Nanobody substitutions against DNA polymerase subunit beta from Cyanophyceae

Target sequence: MLSQPSYESPKSLVISIPEIYQRLNTTAEEIANFCTKWHIAELALFGSVLRDDFRVAGENPSDIDFLFSYLPETNMSLLRRAAMKIELEHLVQRRVDLVLAIEVLESRNPIRRQHILESTKVIYVQG

Starting nanobody: EVQVVESGGGLVQPGGSLRLSCAASGFTFSDIIVELGWYRQAPGNQHERVAIIYRLGGTYYPDSVKGRFTISRDNAKNTGYLQMNSLKSEDTAVYYCATILRDEDGKVTRYWGQGTQVTVSS

Co-folded model of the target and the binder:
Amino acid sequence: MLSQPSYESPKSLVISIPEIYQRLNTTAEEIANFCTKWHIAELALFGSVLRDDFRVAGENPSDIDFLFSYLPETNMSLLRRAAMKIELEHLVQRRVDLVLAIEVLESRNPIRRQHILESTKVIYVQG
Amino acid sequence: EVQVVESGGGLVQPGGSLRLSCAASGFTFSDIIVELGWYRQAPGNQHERVAIIYRLGGTYYPDSVKGRFTISRDNAKNTGYLQMNSLKSEDTAVYYCATILRDEDGKVTRYWGQGTQVTVSS
């Protein structure tokens, strides 16, 4: 039975790195190659892919939510961003939501910013 | 005008610790720190990247400092930190902070500090 004043969802379990890559249907190497190609400085996951309510199959399988930043001097058109999203969908064999981190930070909704930042897992950084 | 200022350098014995700070100032309320990095250069050596923290909190360290150095930032204060533990004589260098800002027009500019000396000697 959930308690209102001290509620913390029992579904907010820490997902292991190997389990994450099972859900992504890909490897860290392939993710790194993708990020290098598209000049990504940082790639993170958020949303249900990090939780046990992630729907693998069925009538309404879950999207994979990605949050990313470009390398600082990258200038990428909206058309190229759409191509990047499509390539990522082919890589992970699932629909993705691909969110640019700066757009979240420029959002005037501080609750949304806080939720995203508190509930992310970085899987790639440029070295 | 935007300024980046390092502090916290000094003389320390091997095995000791130092904490460097990187404060960015002079930008508008709309400016956003995109990336913060620490670099070092010892006399006669090339520049070496020692730590980077990205917007989402991801960090990068080269093998030479991994496990000993920790980068962090306080976005509310526009300040970055480098905690340096288990210092070795090979860590002796001038340490530079570099901060990348994005302004309200989307322009990205990199700013460097003047450097702070770290000396590790017995």
């Amino acid at each position: 039975m959930l308690s209102q004043p001290s509620y913390e969802s029992p579904k907010s379990l820490v997902i292991s790195i190997p389990e994450i890559y099972q859900r992504l249907n890909t490897t860290a190497e392939e993710i790194a190659n993708f990020c290098t190609k598209w000049h990504i400085a940082e790639l993170a996951l958020f949303g249900s892919v990090l939780r046990d309510d992630f729907r693998v199959a069925g009538e309404n399988p879950s999207d994979i939510d990605f949050l990313f930043s470009y390398l600082p001097e990258t200038n990428m058109s909206l058309l190229r961003r759409a191509a990047m999203k499509i390539e990522l969908e082919h890589l992970v064999q699932r629909r993705v939501d691909l969110v640019l981190a700066i757009e979240v930070l420029e959002s005037r909704n501080p609750i949304r910013r806080q939720h995203i930042l508190e509930s992310t897992k970085v899987i790639y950084v440029q070295g | 005008e935007v300024q980046v200022v390092e502090s916290g350098g000094g003389l320390v014995q091997p095995g000791g610790s130092l904490r460097l700070s990187c404060a960015a100032s002079g930008f508008t309320f709309s400016d956003i720190i995109v990336e913060l990095g620490w670099y070092r250069q010892a006399p006669g050596n090339q520049h070496e990247r020692v730590a980077i923290i990205y917007r989402l909190g991801g960090t990068y360290y080269p093998d030479s400092v991994k496990g000993r150095f920790t980068i962090s930032r306080d976005n509310a204060k526009n300040t970055g930190y480098l905690q340096m533990n288990s210092l070795k004589s090979e860590d002796t260098a001038v340490y530079y902070c570099a901060t990348i800002l994005r302004d309200e027009d989307g322009k990205v500019t990199r700013y460097w500090g003047q450097g702070t000396q770290v000396t590790v000697s017995s």

The site comprised the target's strand residues around E42, L67 and V125, a helical patch from A101 to E106, the P72 loop and the C-terminal tail, Q126 and G127. The nanobody's CDR2 lay along E42, while CDR3 reached the loop and the helix. Both chains are numbered sequentially, without an antibody scheme. All structures and effects on binding were computed, and none was measured.

The starting nanobody served as the first template, the running best on which each mutant was built. Y54I+G58F+Y60L changed its CDR2, where Y54 touched target A41, E42 and V125 and hydrogen-bonded to the Q126 backbone, the G58 backbone bonded to E42, and Y60 rested on G127. The mutant ranked far lower. It could not be placed reliably, and no single substitution could be blamed.

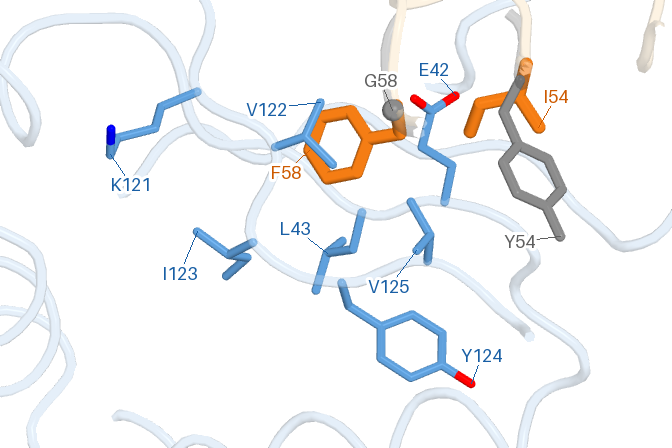
G58F and Y54I overlaid on the template pose near target E42 and V125, with old side chains gray, new ones orange and target residues blue. These views use one predicted model apiece and draw its polar contacts as dashes; only those that persist from model to model count as bonds in the text.

G58N alone added a side chain to the glycine bonded to target E42. Predicted binding was greatly reduced. No dependable pose emerged, but asparagine may have been too large for a backbone lying so close to the target.

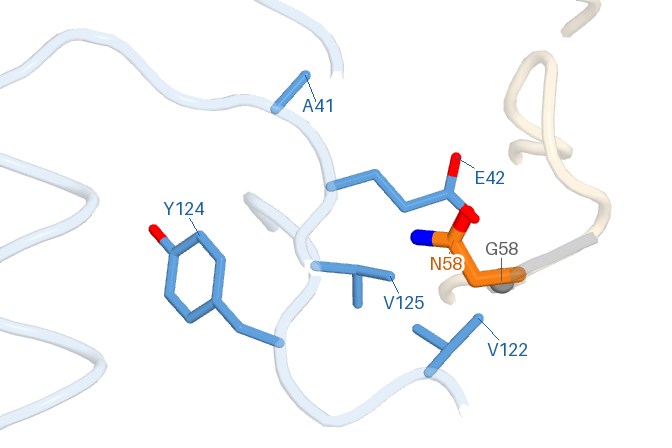
G58N on the template pose, beside target E42, V122 and V125.

L56V shortened a leucine that nestled against target E42, L67 and A101 and bonded to E42 through its backbone. The modelled interaction became much weaker, and its geometry uncertain. Valine probably could not reach as far into this largely nonpolar patch.

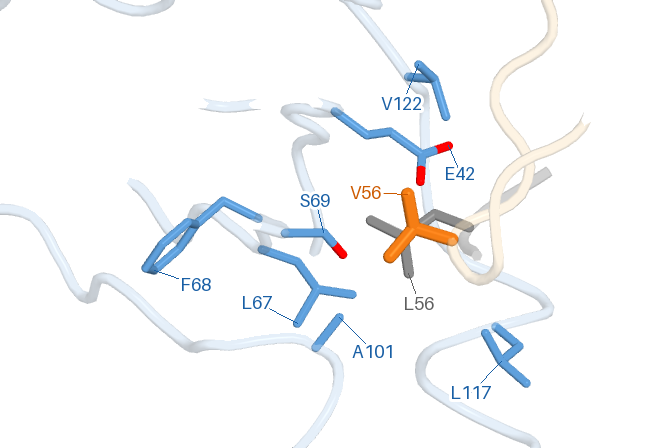
L56V superposed on the template among target E42, L67 and A101.

T59W replaced a CDR2 threonine that only grazed target V125. This mutant ranked lower and had no trustworthy pose. So slight an original contact did not explain the loss.

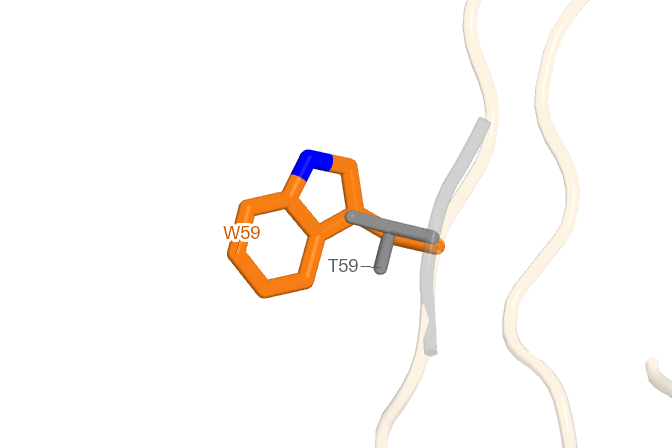
T59W, with no target residue near enough to be drawn.

R55M+L56N+R102L altered the L56 side chain along with R55, which bonded to target E42 by its backbone and leaned on L105, and CDR3's R102, which touched target I102 and formed a salt bridge with E106. The mutant was predicted to bind far more weakly. Its placement was unresolved; a polar residue at 56 was a plausible cause, though not an isolated one.

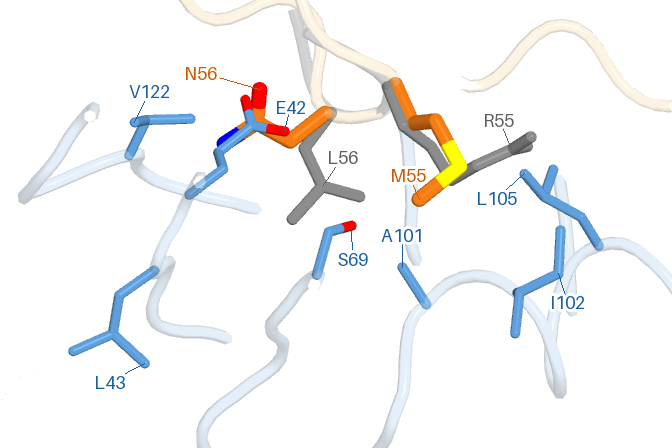
L56N and R55M on the template pose, near target E42, A101 and L105.

Y60N exchanged the ring resting on target G127 for a small amide. Predicted binding was essentially unchanged, and the template was kept. Asparagine still touched G127, suggesting that the ring was dispensable.

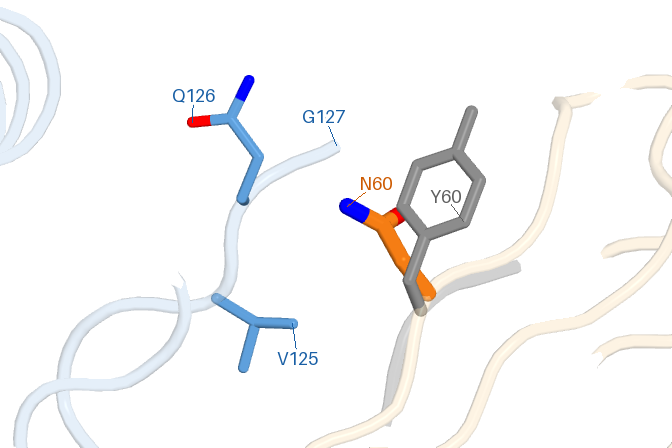
Y60N beside target V125, Q126 and G127.

R102N by itself removed the arginine that met target I102 and E106. Predicted binding was reduced. The new contacts could not be established, but asparagine presumably lacked the reach or charge that arginine supplied.

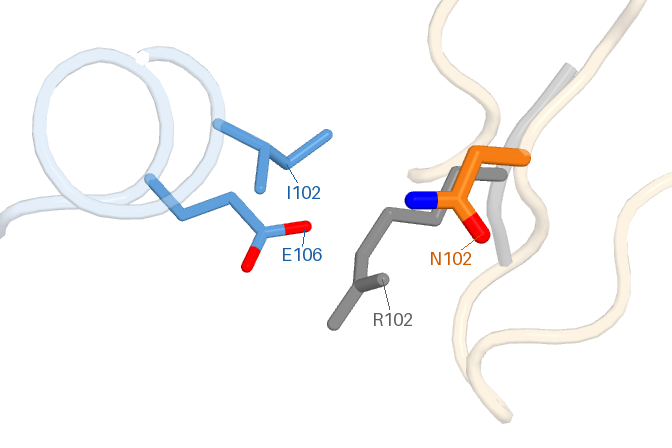
R102N with target I102 and E106.

G58M put a flexible, nonpolar side chain on the glycine next to target E42. It ranked far lower, without a credible pose. Since polar asparagine had fared similarly, size seemed a likelier problem than polarity.

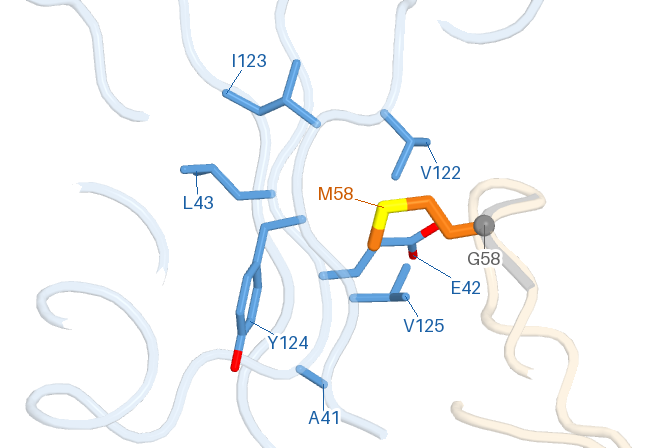
G58M overlaid on the template near target E42, V122 and V125.

R55L+Y60H+I100V changed the residues lying against target L105, G127 and P72, respectively. The mutant was predicted to bind much more tightly and became the template. L55 kept the backbone bond to E42 and now touched target A101 and I102 as well as L105. H60 and V100 retained their predecessors' partners, and nanobody Y54 gained packing against Q126. Leucine's fit to the nonpolar helical patch was the likeliest explanation, although it was never tested alone.

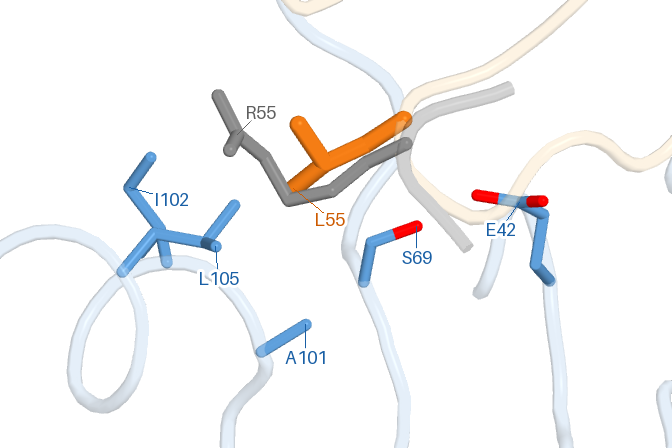
R55L among target E42, A101, I102 and L105.

L56K placed a charge where leucine met target E42, L67 and A101. The modelled interaction got far weaker, and no reliable pose was found. Despite the nearby glutamate, this spot appeared to need a nonpolar side chain of leucine's shape.

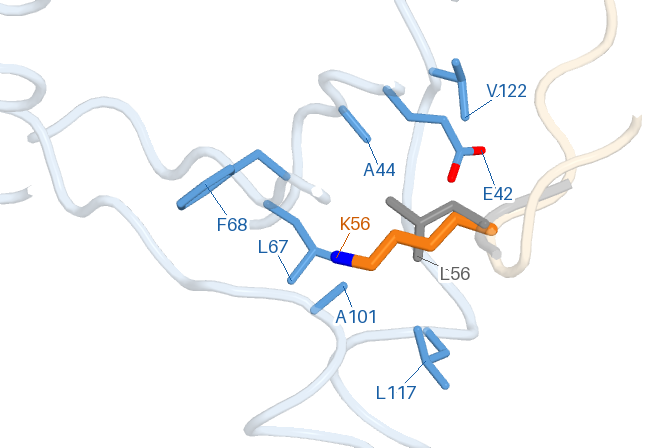
L56K on the template pose, with target E42, L67 and A101.

S30W enlarged a CDR1 serine that had no lasting target contact. The ranking hardly moved, and the substitution was not retained. Tryptophan found no steady partner either, probably because it lay outside the interface. A hydrogen bond from framework R49 to the target's G127 backbone disappeared at no evident cost.

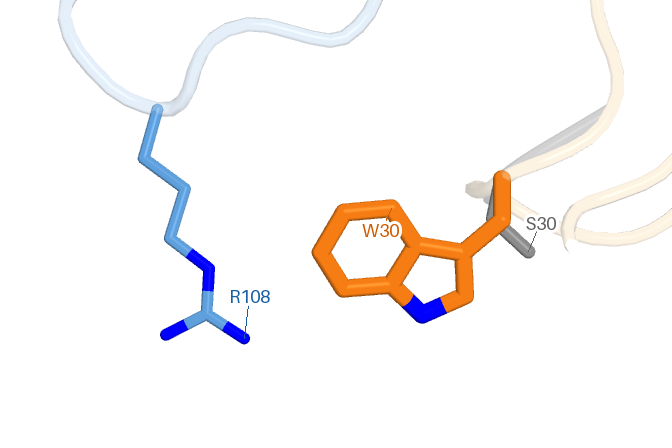
S30W with target R108.

V108D made an acid of the CDR3 valine that sat against target P72. Predicted binding improved, and this mutant became the template. D108 still touched P72 and added a hydrogen bond to the E73 backbone, plausibly because a carboxylate suits an exposed loop amide. Nanobody R102 traded its E106 salt bridge for packing and a backbone hydrogen bond at target Y70, while nanobody I32 gained contact with E106. That rearrangement may also have contributed.

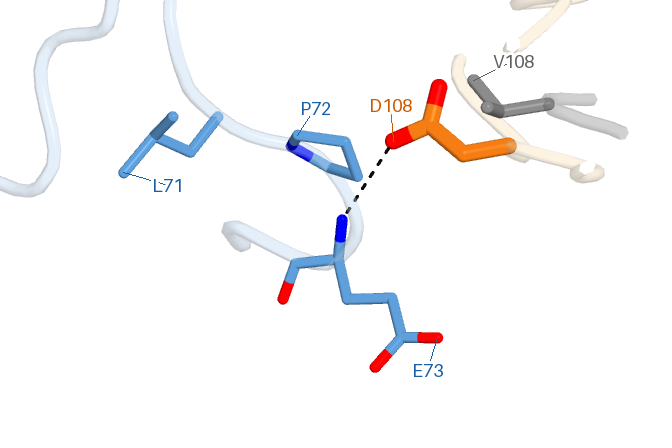
V108D beside target L71, P72 and E73.

I32A+E35M+Y54K replaced I32, which touched target I102 and E106, E35, which touched P72, and Y54, which covered A41, E42, V125 and Q126. The mutant ranked far lower. A32 merely brushed I102, M35 had no stable partner, and K54 hydrogen-bonded to Q126 but lost A41. Nanobody L55 also lost A101 and I102, and V100 lost P72, although L56 gained target F68. The widespread loss of packing probably outweighed these additions.

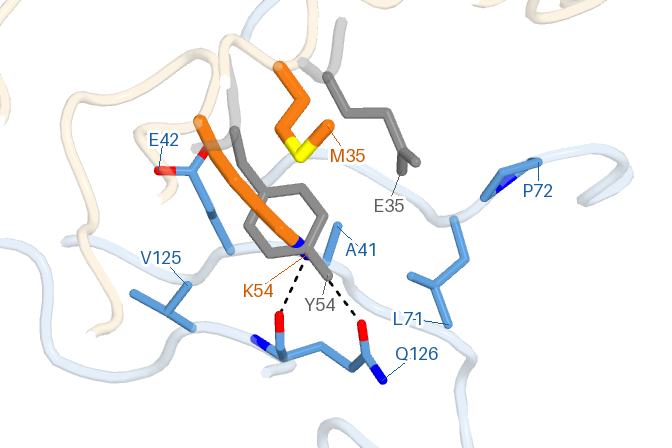
Y54K and E35M with target A41, E42, P72, V125 and Q126.

G58A+H60N+K107R changed the glycine bonded to target E42, the histidine on G127 and a CDR3 lysine with no steady contact. Predicted binding stayed about level, so the template stood. A58 kept its bond and fitted against E42 and V125, and N60 bonded to the Q126 and G127 backbones. R107 stayed free, and R49 lost its bond to G127. Position 58 apparently had room for a methyl group, at least in this combination, but the added contacts brought no net gain.

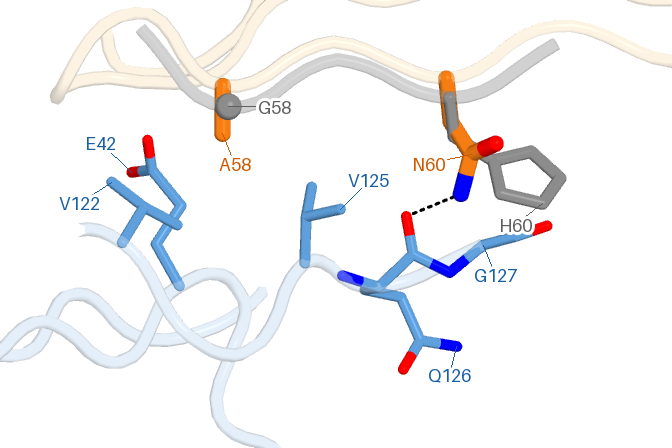
H60N and G58A near target E42, V125, Q126 and G127.

H60K+E104S+D108T replaced the histidine on target G127, a CDR3 glutamate without a regular partner, and the aspartate holding P72 and E73. The modelled interaction weakened. K60 touched V125 and G127, S104 remained unengaged, and T108 bonded to the backbone of P72 instead of E73. Nanobody R102 left Y70 and regained its E106 salt bridge, and R49 released G127. Undoing the arrangement seen with D108 may have caused the decline, though the substitutions were not separated.

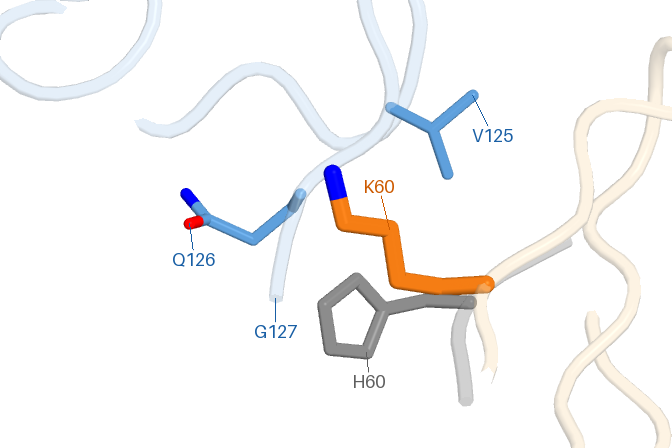
H60K beside target V125, Q126 and G127.

L55W+T59G+G106R changed L55, which in this template touched target S69, A101, I102 and L105, and two residues that skimmed V125 and Y70, respectively. Predicted binding fell sharply. W55 lost A101, G59 still only skimmed V125, and R106 made no persistent contact. Nanobody I32, E35 and Y54 lost packing on I102, P72 and Q126, respectively. The bulky indole may have pushed the surfaces apart, or glycine may have loosened CDR2.

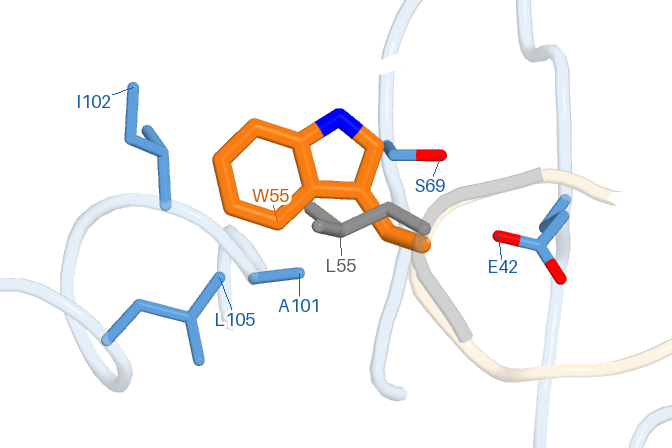
L55W among target E42, S69, A101, I102 and L105.

The best design was R55L+Y60H+I100V+V108D, which ranked far higher than the start and had a confidently predicted interface.

Final nanobody: EVQVVESGGGLVQPGGSLRLSCAASGFTFSDIIVELGWYRQAPGNQHERVAIIYLLGGTHYPDSVKGRFTISRDNAKNTGYLQMNSLKSEDTAVYYCATVLRDEDGKDTRYWGQGTQVTVSS

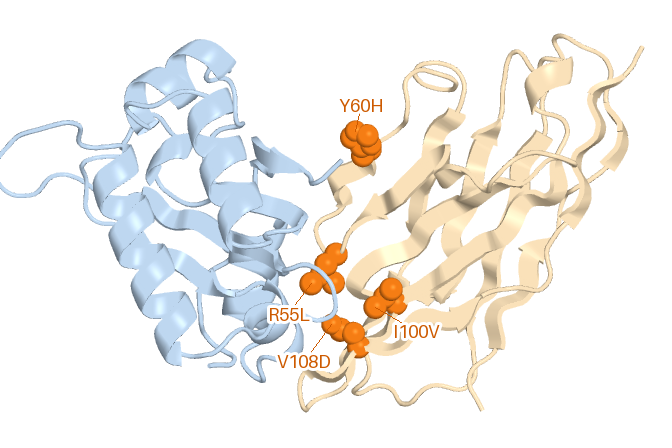
The final complex, with the target pale blue, the nanobody pale orange and side chains differing from the start as orange spheres.

Overall, the predictions favored a binder whose backbone at positions 55 to 58 hydrogen-bonded to target E42, with leucine at 56 against L67 and A101 and glycine, or perhaps alanine, at 58. Combined substitutions also pointed to a medium-sized aliphatic residue at 55 for the helical patch, and to keeping the packing of I32, E35 and Y54. In CDR3, they favored arginine at 102 and aspartate at 108, both bonding to the target backbone between Y70 and E73, with valine at 100 accommodated against P72. Position 60 accepted several side chains. The changes to avoid were a shorter, polar or charged residue at 56, anything larger than alanine at 58, a shorter neutral residue at 102, and tryptophan at 59 or probably 55.